# A nanobody at the tryptophan loop of 8-oxo-dGTP diphosphatase

A tryptophan, flanked by an arginine and a methionine, sits on a loop of the 8-oxo-dGTP diphosphatase from an unclassified *Candidatus* Pelagibacter. It is the landmark of the site covered by our binder, a 112-residue nanobody. Every structure and binding effect here comes from computation, with nothing measured.

Target sequence: MRVGAVAVIFDREGRVLIALRPKEDRWMPAKWALIGGKLNDGESPIQAVIREVEEETTLKIKNPTEFYISKNGEVVYFFTRDYEGNVTLDFEHDDHAWVYPENLTNYDIVPGLIDVVNRAQEVSRMYA

Starting nanobody: EVQLVESGGGLVQAGGSLRLSCVASGITLSDWGNAWYRQPPGNERDWVATIFDEYTSYADSVKGRFTVSRDNAKNTLYLQMNSLEPEDTATYYCWDNGEDIWGQGTLVTVSS

Modelled complex:
């Protein structure tokens, strides 16, 4: 059963969007993460990732491509380079950054983020 | 009823090992993530370990000694604690990211 969806969003320079979780949160406080969230009832993973990105950042992503699914098939990962708008974060994020993948190690990131971004880069080259 | 129930705590000598379990009922644990926290006597609740999908992260104080894991088939979160030190004495709580709920805790006491 699908329970969540996550987006790797690249800008024109190939930087990835990450956002800073609030320090008071129980989940991964004060760590940088990709944008994503839980599926609503009846929602597909692609519908969820589009909705979550807009809710959390005001970006309207287009044509997200599924590239990875978690070990138990419950979290679906998408990438895209196609979006409209500028980032305006919701209350649940303290900051954002567009970061070249090779510089992600300079940020206090959630576990697995670099691996996921590397997978997205590999698959996106196949679609180039 | 939705709840998380921790077990496996107890008294152990320094250098020993314990395995904590957290069994969920009324909800299904998933790859969306879980964590262990601990509250030492007279102190605030501190983060210990997180698991999201198969990715794990640990507080510096427990790296190399503790391992978090989740068995979705058994709806159970685990914390394997090795090389225990007196500073590990605390009530240990599991937490579910999906429902934002805590267990009631299990006490671990590490004696010298």
């Amino acid at each position: 059963m699908r329970v969540g969806a996550v987006a790797v969003i690249f800008d024109r320079e190939g930087r990835v969007l990450i956002a800073l979780r609030p320090k008071e949160d129980r989940w991964m406080p004060a760590k940088w993460a990709l944008i994503g969230g839980k599926l609503n009832d009846g929602e597909s993973p692609i519908q969820a990732v589009i909705r979550e990105v807009e809710e959390e950042t005001t970006l309207k992503i287009k044509n997200p491509t599924e590239f990875y699914i978690s070990k138990n098939g419950e979290v679906v990962y998408f990438f895209t380079r196609d979006y409209e708008g500028n980032v305006t974060l919701d209350f649940e994020h303290d900051d954002h950054a567009w970061v070249y993948p090779e510089n992600l190690t300079n940020y206090d990131i959630v576990p697995g983020l670099i691996d996921v971004v590397n997978r997205a880069q590999e698959v996106s080259r196949m679609y180039a | 009823e939705v709840q998380l129930v921790e077990s496996g705590g107890g008294l152990v000598q320094a250098g020993g090992s314990l395995r904590l379990s957290c069994v969920a009922s009324g909800i299904t644990l998933s790859d969306w993530g879980n964590a262990w926290y601990r509250q030492p006597p007279g102190n605030e609740r501190d983060w210990v370990a997180t698991i999201f999908d198969e990715y794990t992260s640990y507080a510096d104080s427990v790296k190399g000694r503790f391992t978090v894991s989740r068995d979705n088939a058994k709806n159970t979160l685990y914390l394997q604690m090795n090389s225990l030190e007196p500073e590990d004495t605390a009530t240990y709580y599991c937490w579910d990211n999906g429902e934002d709920i805590w267990g009631q805790g299990t006490l671990v006491t590490v004696s010298s």

Numbering runs sequentially along each chain, without an antibody scheme. A script picks the substitutions, and each variant is built on and compared with the reference, the best design so far.

## The helix and the Ser70 loop

The first variant pairs Y55I with N97M. The binder's Tyr55, in CDR2, rests on the target's Pro111 and Gly112 and hydrogen-bonds to Asp115 on a helix. Asn97, in CDR3, lies against the landmark tryptophan, Trp27. My prediction is that the pair weakens binding greatly. No reliable pose emerges. Isoleucine lacks tyrosine's ring and hydroxyl, but either substitution could be responsible.

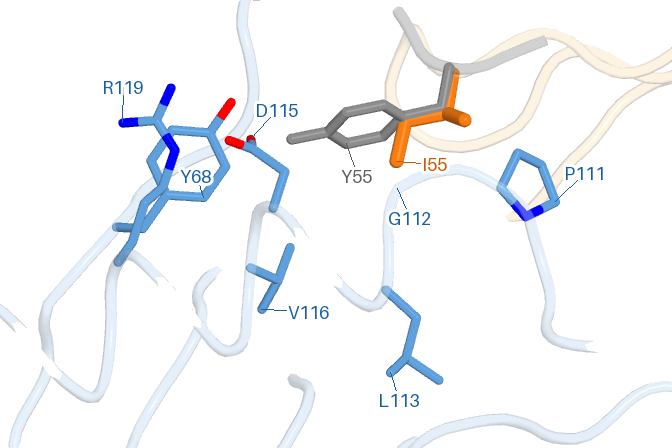
Y55I, overlaid on the reference pose near the target's Pro111, Gly112 and Asp115, with the old side chain gray, the new one orange and target residues blue. Each close-up shows one of several predicted models, with close polar atoms joined by dashes; the description keeps to bonds found in a majority of the models.

Next come D31R and D53L. The binder's Asp31, in CDR1, hydrogen-bonds to the target's Ser70, Asn72 and Glu74, while Asp53, in CDR2, bonds to Tyr68 and the Lys71 backbone. In silico, affinity falls far below the reference. The model cannot place this variant with confidence, perhaps because neither new side chain can accept hydrogen bonds as aspartate does.

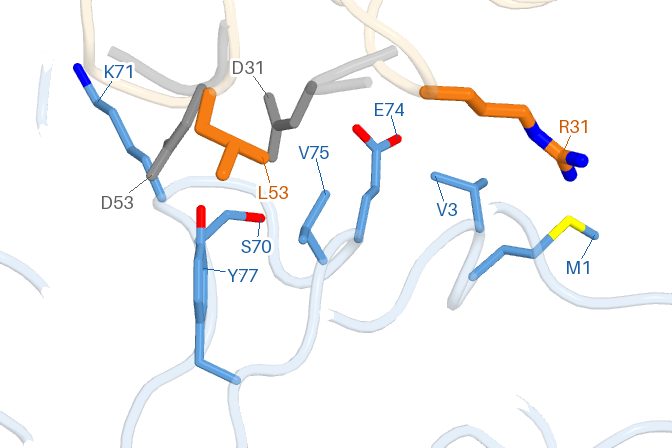
D31R and D53L, overlaid on the reference pose near the target's Ser70, Lys71 and Glu74.

## Around Trp27 and Arg26

N34S shortens a CDR1 residue that only grazes the target's Trp27. Grafting it onto the reference loosens the predicted grip. Serine makes no lasting target contact, although the binder's Asn97 gains a backbone hydrogen bond to Lys38. These contacts do little to explain the decline.

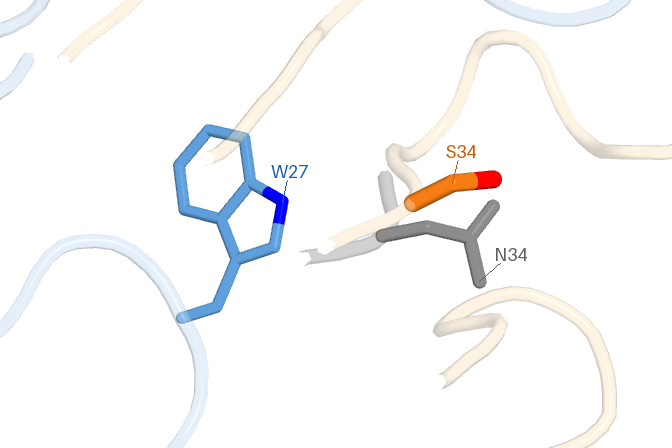
N34S beside the target's Trp27.

F52L replaces a CDR2 ring that presses against the target's Trp27 and Met28. The F52L form is predicted to grip less tightly. Leucine merely brushes Trp27 and Pro111, suggesting that this spot needs a broad aromatic face as well as hydrophobicity.

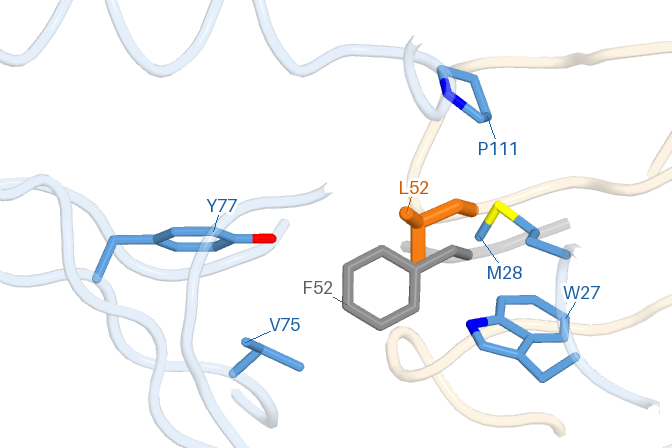
F52L with the target's Trp27, Met28 and Pro111.

D100E lengthens the CDR3 acid that forms a salt bridge with the target's Arg26. Going by the model, I expect it to strengthen binding. Glutamate pairs with Lys38 instead, and its extra methylene may allow a better-placed salt bridge. D100E joins the reference.

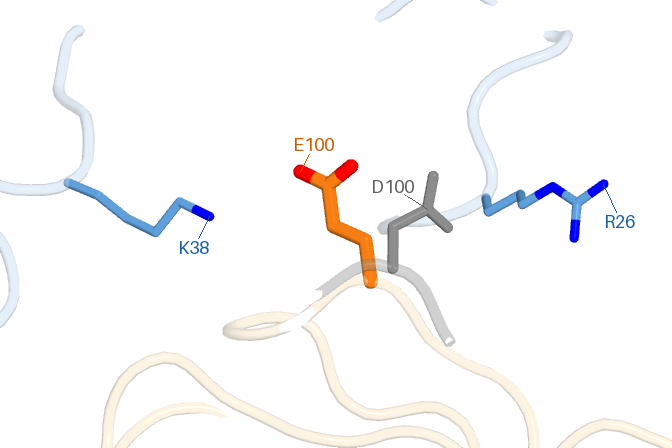
D100E with the target's Arg26 and Lys38.

N34W puts a large ring where the binder's Asn34 skims the target's Trp27. Computed affinity declines sharply. The ring still hardly reaches Trp27. Elsewhere, the binder's Glu54 loses its packing against Lys71, and its framework Asn72 gains a hydrogen bond to the target's own Asn72. The bulk may disturb the nanobody's loops.

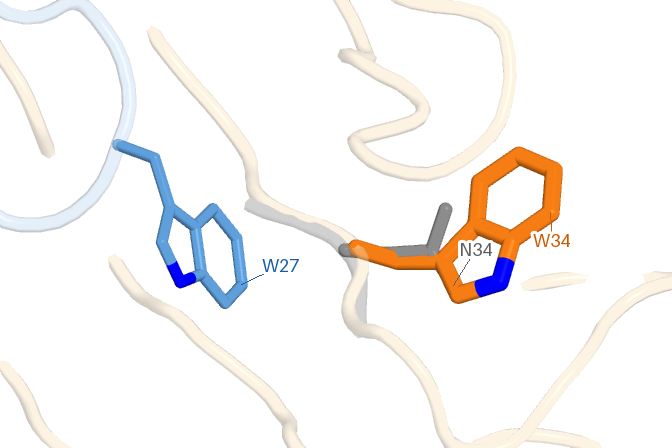
N34W beside the target's Trp27.

## CDR2 against the helix

Y55N swaps out the binder's tyrosine, which in this reference covers the target's Pro111, Gly112, Asp115 and Val116. Adding it relaxes the modelled hold on the target. Asparagine keeps Pro111 and Gly112 but loses Val116 and the Asp115 hydrogen bond, so it is probably too short to reach the helix.

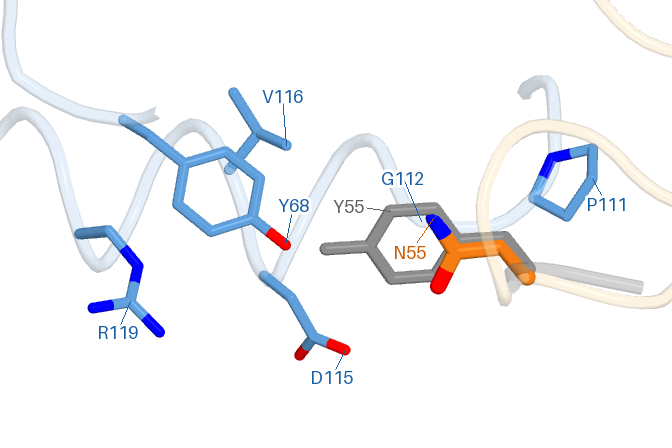
Y55N with the target's Pro111, Gly112, Asp115 and Val116.

E54P and T56L flank that tyrosine. The binder's Glu54 forms a salt bridge with the target's Lys71, and Thr56 lightly touches Pro111. This form is predicted to grip far less tightly. Proline settles against Tyr68 and Val116, while leucine finds no stable partner. The salt bridge goes, as do Tyr55's contacts with Pro111 and Asp115 and the hydrogen bond from the binder's Tyr37 to the Arg26 backbone. CDR2 seems to shift, though neither substitution can be singled out.

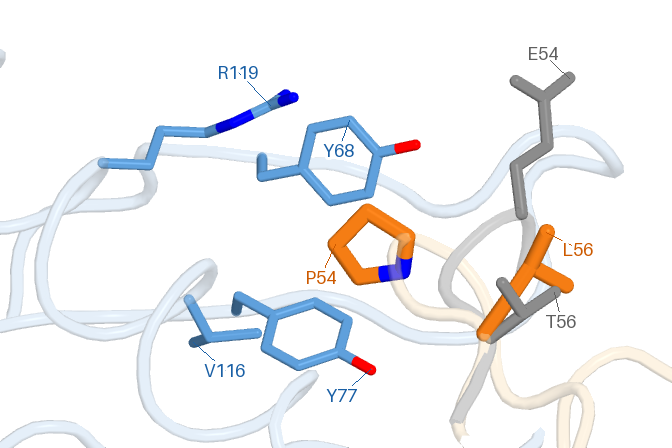
E54P and T56L near the target's Tyr68, Tyr77 and Val116, with the old binder overlaid on the new pose.

## CDR1, from Trp27 to the strands

N34Q adds a methylene to the binder's Asn34, at the fringe of the target's Trp27. My forecast is that it strengthens binding. Glutamine touches Trp27 just as lightly, but the binder's framework Trp47 now meets the target's Lys31, and the bond between the two Asn72 residues appears. N34W also made that bond, so it cannot be the whole explanation. The benefit may be indirect, and N34Q is carried forward.

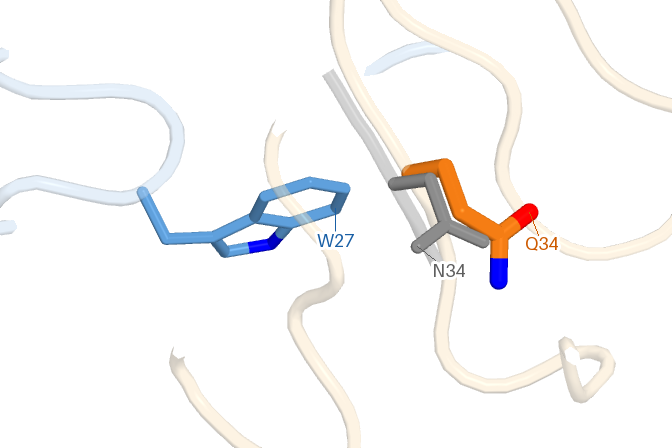
N34Q beside the target's Trp27.

G33K gives a side chain to a binder glycine that has only faint contact with the target's Trp27. In silico, affinity drops far below the reference. Lysine lies against Trp27 but brings its positive charge near Arg21. The binder also loses Trp47's contact with Lys31, Asn97's with Trp27 and the Glu100 salt bridge. Repulsion and crowding are both plausible causes.

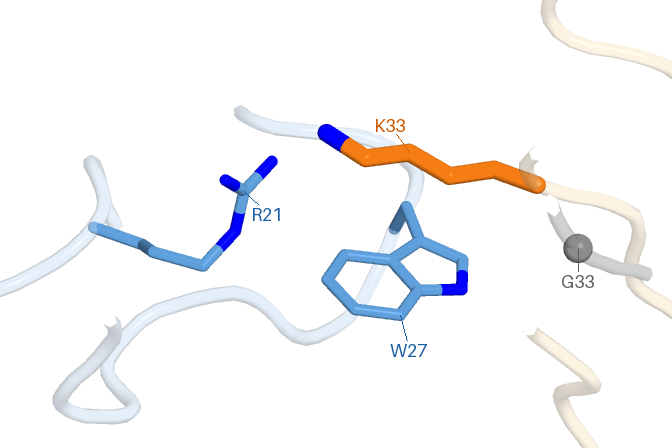
G33K with the target's Arg21 and Trp27.

W32Q replaces the binder tryptophan that lies across the target's strands, touching Gly4, Val6, Gly37, Lys38 and Val75. Grafting it in greatly loosens the predicted grip. Glutamine reaches only Val3, and the binder's Trp95 comes away from Trp27. Glycines and valines offer a largely nonpolar bed that likely suits a big, flat ring.

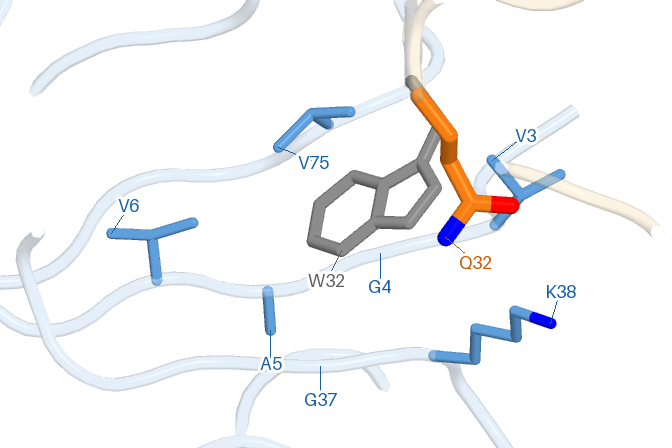
W32Q with the target's Val3, Gly4, Val6, Gly37, Lys38 and Val75.

## The edges of the site

Y55W arrives with G98L. The binder's Tyr55 spans the target's Pro111, Gly112, Asp115 and Val116, while Gly98, in CDR3, makes a backbone hydrogen bond to Lys38. This form is predicted to grip more tightly. Tryptophan keeps the old contacts, including the Asp115 hydrogen bond, and adds Tyr68 and Tyr77. Leucine retains the backbone bond and nestles against Val3 and Lys38, and the binder's Asn97 gains a backbone bond to Lys38. Both substitutions plausibly bury more surface, so the credit cannot be divided. Both enter the reference.

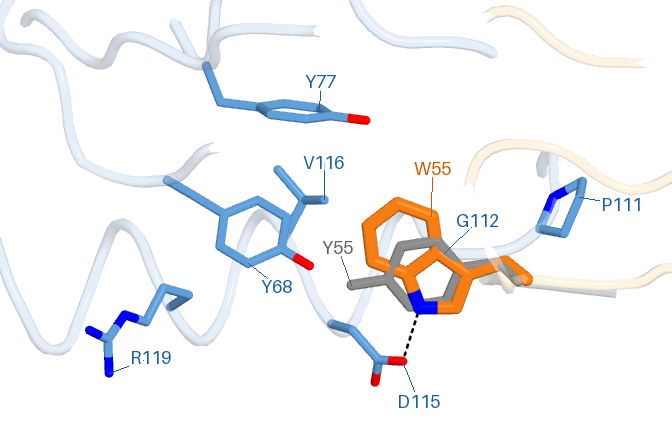
Y55W with the target's Tyr68, Tyr77, Pro111, Asp115 and Val116.

S30R extends a CDR1 serine that brushes the target's Val3 and Glu74. From the model, I expect binding to stay about the same. Arginine lies along Met1 and Val3 and forms a salt bridge with Glu74, but the cost of desolvating and immobilizing it may cancel the gain. The reference keeps serine.

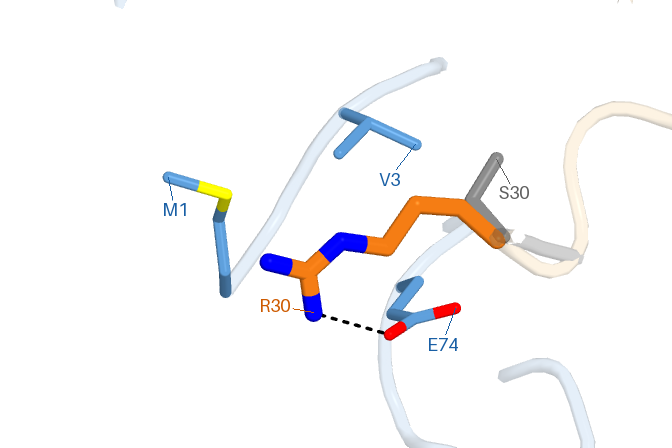
S30R with the target's Met1, Val3 and Glu74.

E54Q and N97G alter the binder's salt bridge to Lys71 and the side chain resting on Trp27. Computed affinity declines relative to the reference. Glutamine hydrogen-bonds to Tyr68 instead, and glycine keeps only the backbone bond to Lys38. The binder gains contacts around the Trp27 loop, but its Trp32 leaves Val6 and its Trp55 loses the Asp115 hydrogen bond. The missing charge, the missing packing or both may be to blame.

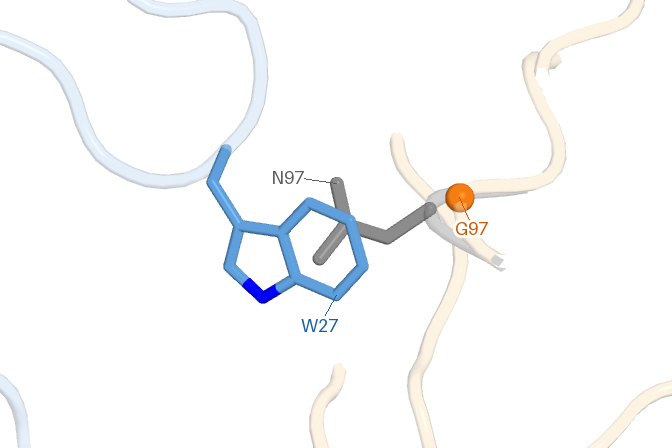
N97G beside the target's Trp27.

## The Ser70 loop and the Pro111 patch

D31V removes the binder acid that hydrogen-bonds to the target's Ser70 and Asn72 while sitting near the like-charged Glu74. Introducing it slackens the predicted grip considerably. Valine still touches Asn72 and keeps the backbone bond to Glu74, but the side-chain hydrogen bonds vanish, as does the bond from the binder's Asp53 to the Lys71 backbone. That polar network apparently outweighs any relief from repulsion.

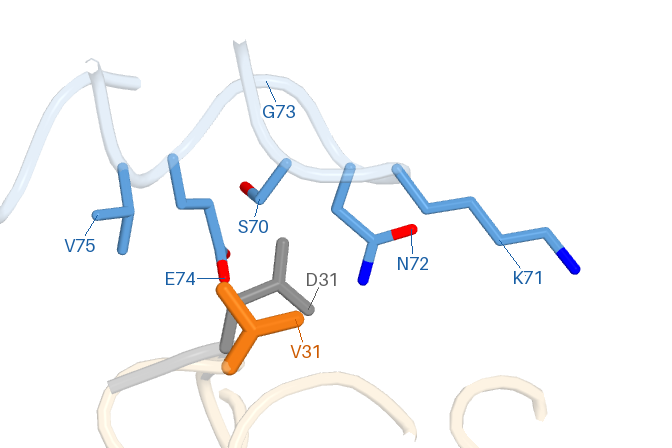
D31V with the target's Ser70, Asn72 and Glu74.

Q34S comes with S57Y. The binder's Gln34 grazes the target's Trp27, and Ser57, in CDR2, sits against Pro111. This form is expected to grip much less tightly. Serine still skims Trp27 and tyrosine adds Met28, but the binder loses Trp47's contact with Lys31, Trp55's bond to Asp115 and Asn97's to Lys38. Serine at 34 fared poorly earlier, so tyrosine is not necessarily at fault.

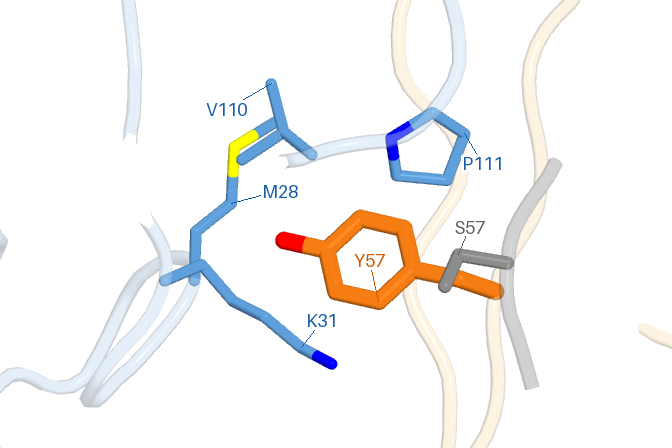
S57Y with the target's Met28, Lys31 and Pro111.

D31E and W55N change the binder's acid at the Ser70 loop and its ring spanning Tyr68, Tyr77 and the helix. My prediction is that together they weaken binding. Glutamate still hydrogen-bonds to the loop, though the binder's Asp53 loses its bonds to Tyr68 and Lys71. Asparagine touches only Pro111 and Gly112, echoing Y55N and making it the likelier cause.

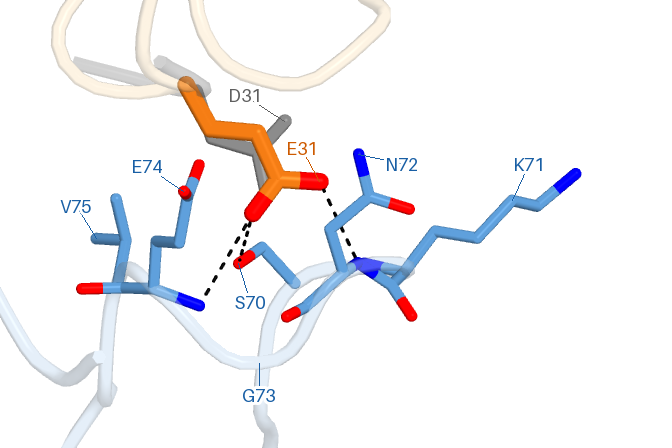
D31E, in the variant that also carries W55N, with the target's Ser70, Asn72 and Glu74.

D31E alone lengthens that same acid, which bonds to the target's Ser70, Asn72 and Glu74. In silico, affinity is on par with the reference, which keeps aspartate. Glutamate bonds to Ser70 and the backbones of Lys71, Asn72 and Glu74, while the binder's Asp53 trades its hydrogen bonds for one to Tyr77. The loop seems to accept either acid, which points to W55N as the liability in the previous pair.

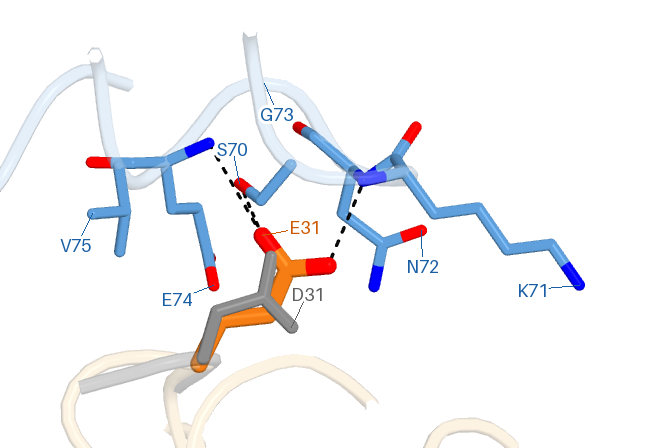
D31E alone with the target's Ser70, Lys71, Asn72 and Glu74.

## What this target wants

The best design carries N34Q, Y55W, G98L and D100E. It is predicted to bind far better than the starting nanobody, with a confidently modelled interface.

Final nanobody: EVQLVESGGGLVQAGGSLRLSCVASGITLSDWGQAWYRQPPGNERDWVATIFDEWTSYADSVKGRFTVSRDNAKNTLYLQMNSLEPEDTATYYCWDNLEEIWGQGTLVTVSS

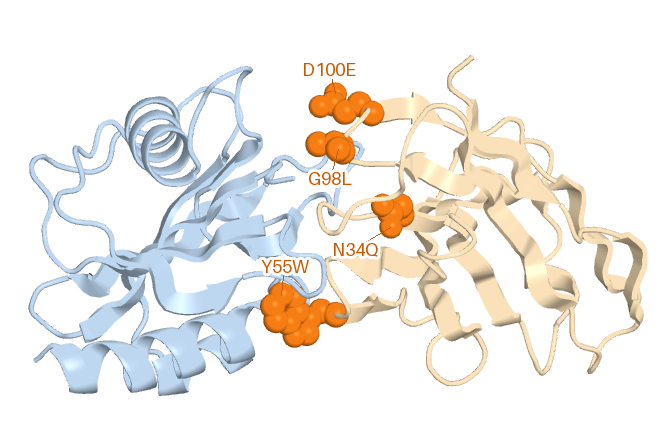
The final complex, with the target pale blue, the binder pale orange and side chains that differ from the start as orange spheres.

The predictions favor aromatic side chains at three binder positions: Trp32 on the glycine-and-valine bed, Phe52 against the target's Trp27, and a large ring at 55 that can hydrogen-bond to Asp115. Trp55 does well alongside Leu98, although their separate contributions are unknown.

Around these, the predictions favor an acid at binder position 31 for the Ser70 loop, glutamate at 100 for the target's Lys38, and glutamine at 34 for reasons the contacts leave unclear. The binder's Asp53, Glu54 and Asn97 look worth keeping, though they were changed only in pairs.

They argue against shrinking the aromatic anchors, putting valine at 31 or lysine at 33, and using serine or tryptophan at 34. An extra salt bridge from position 30 brings no predicted gain.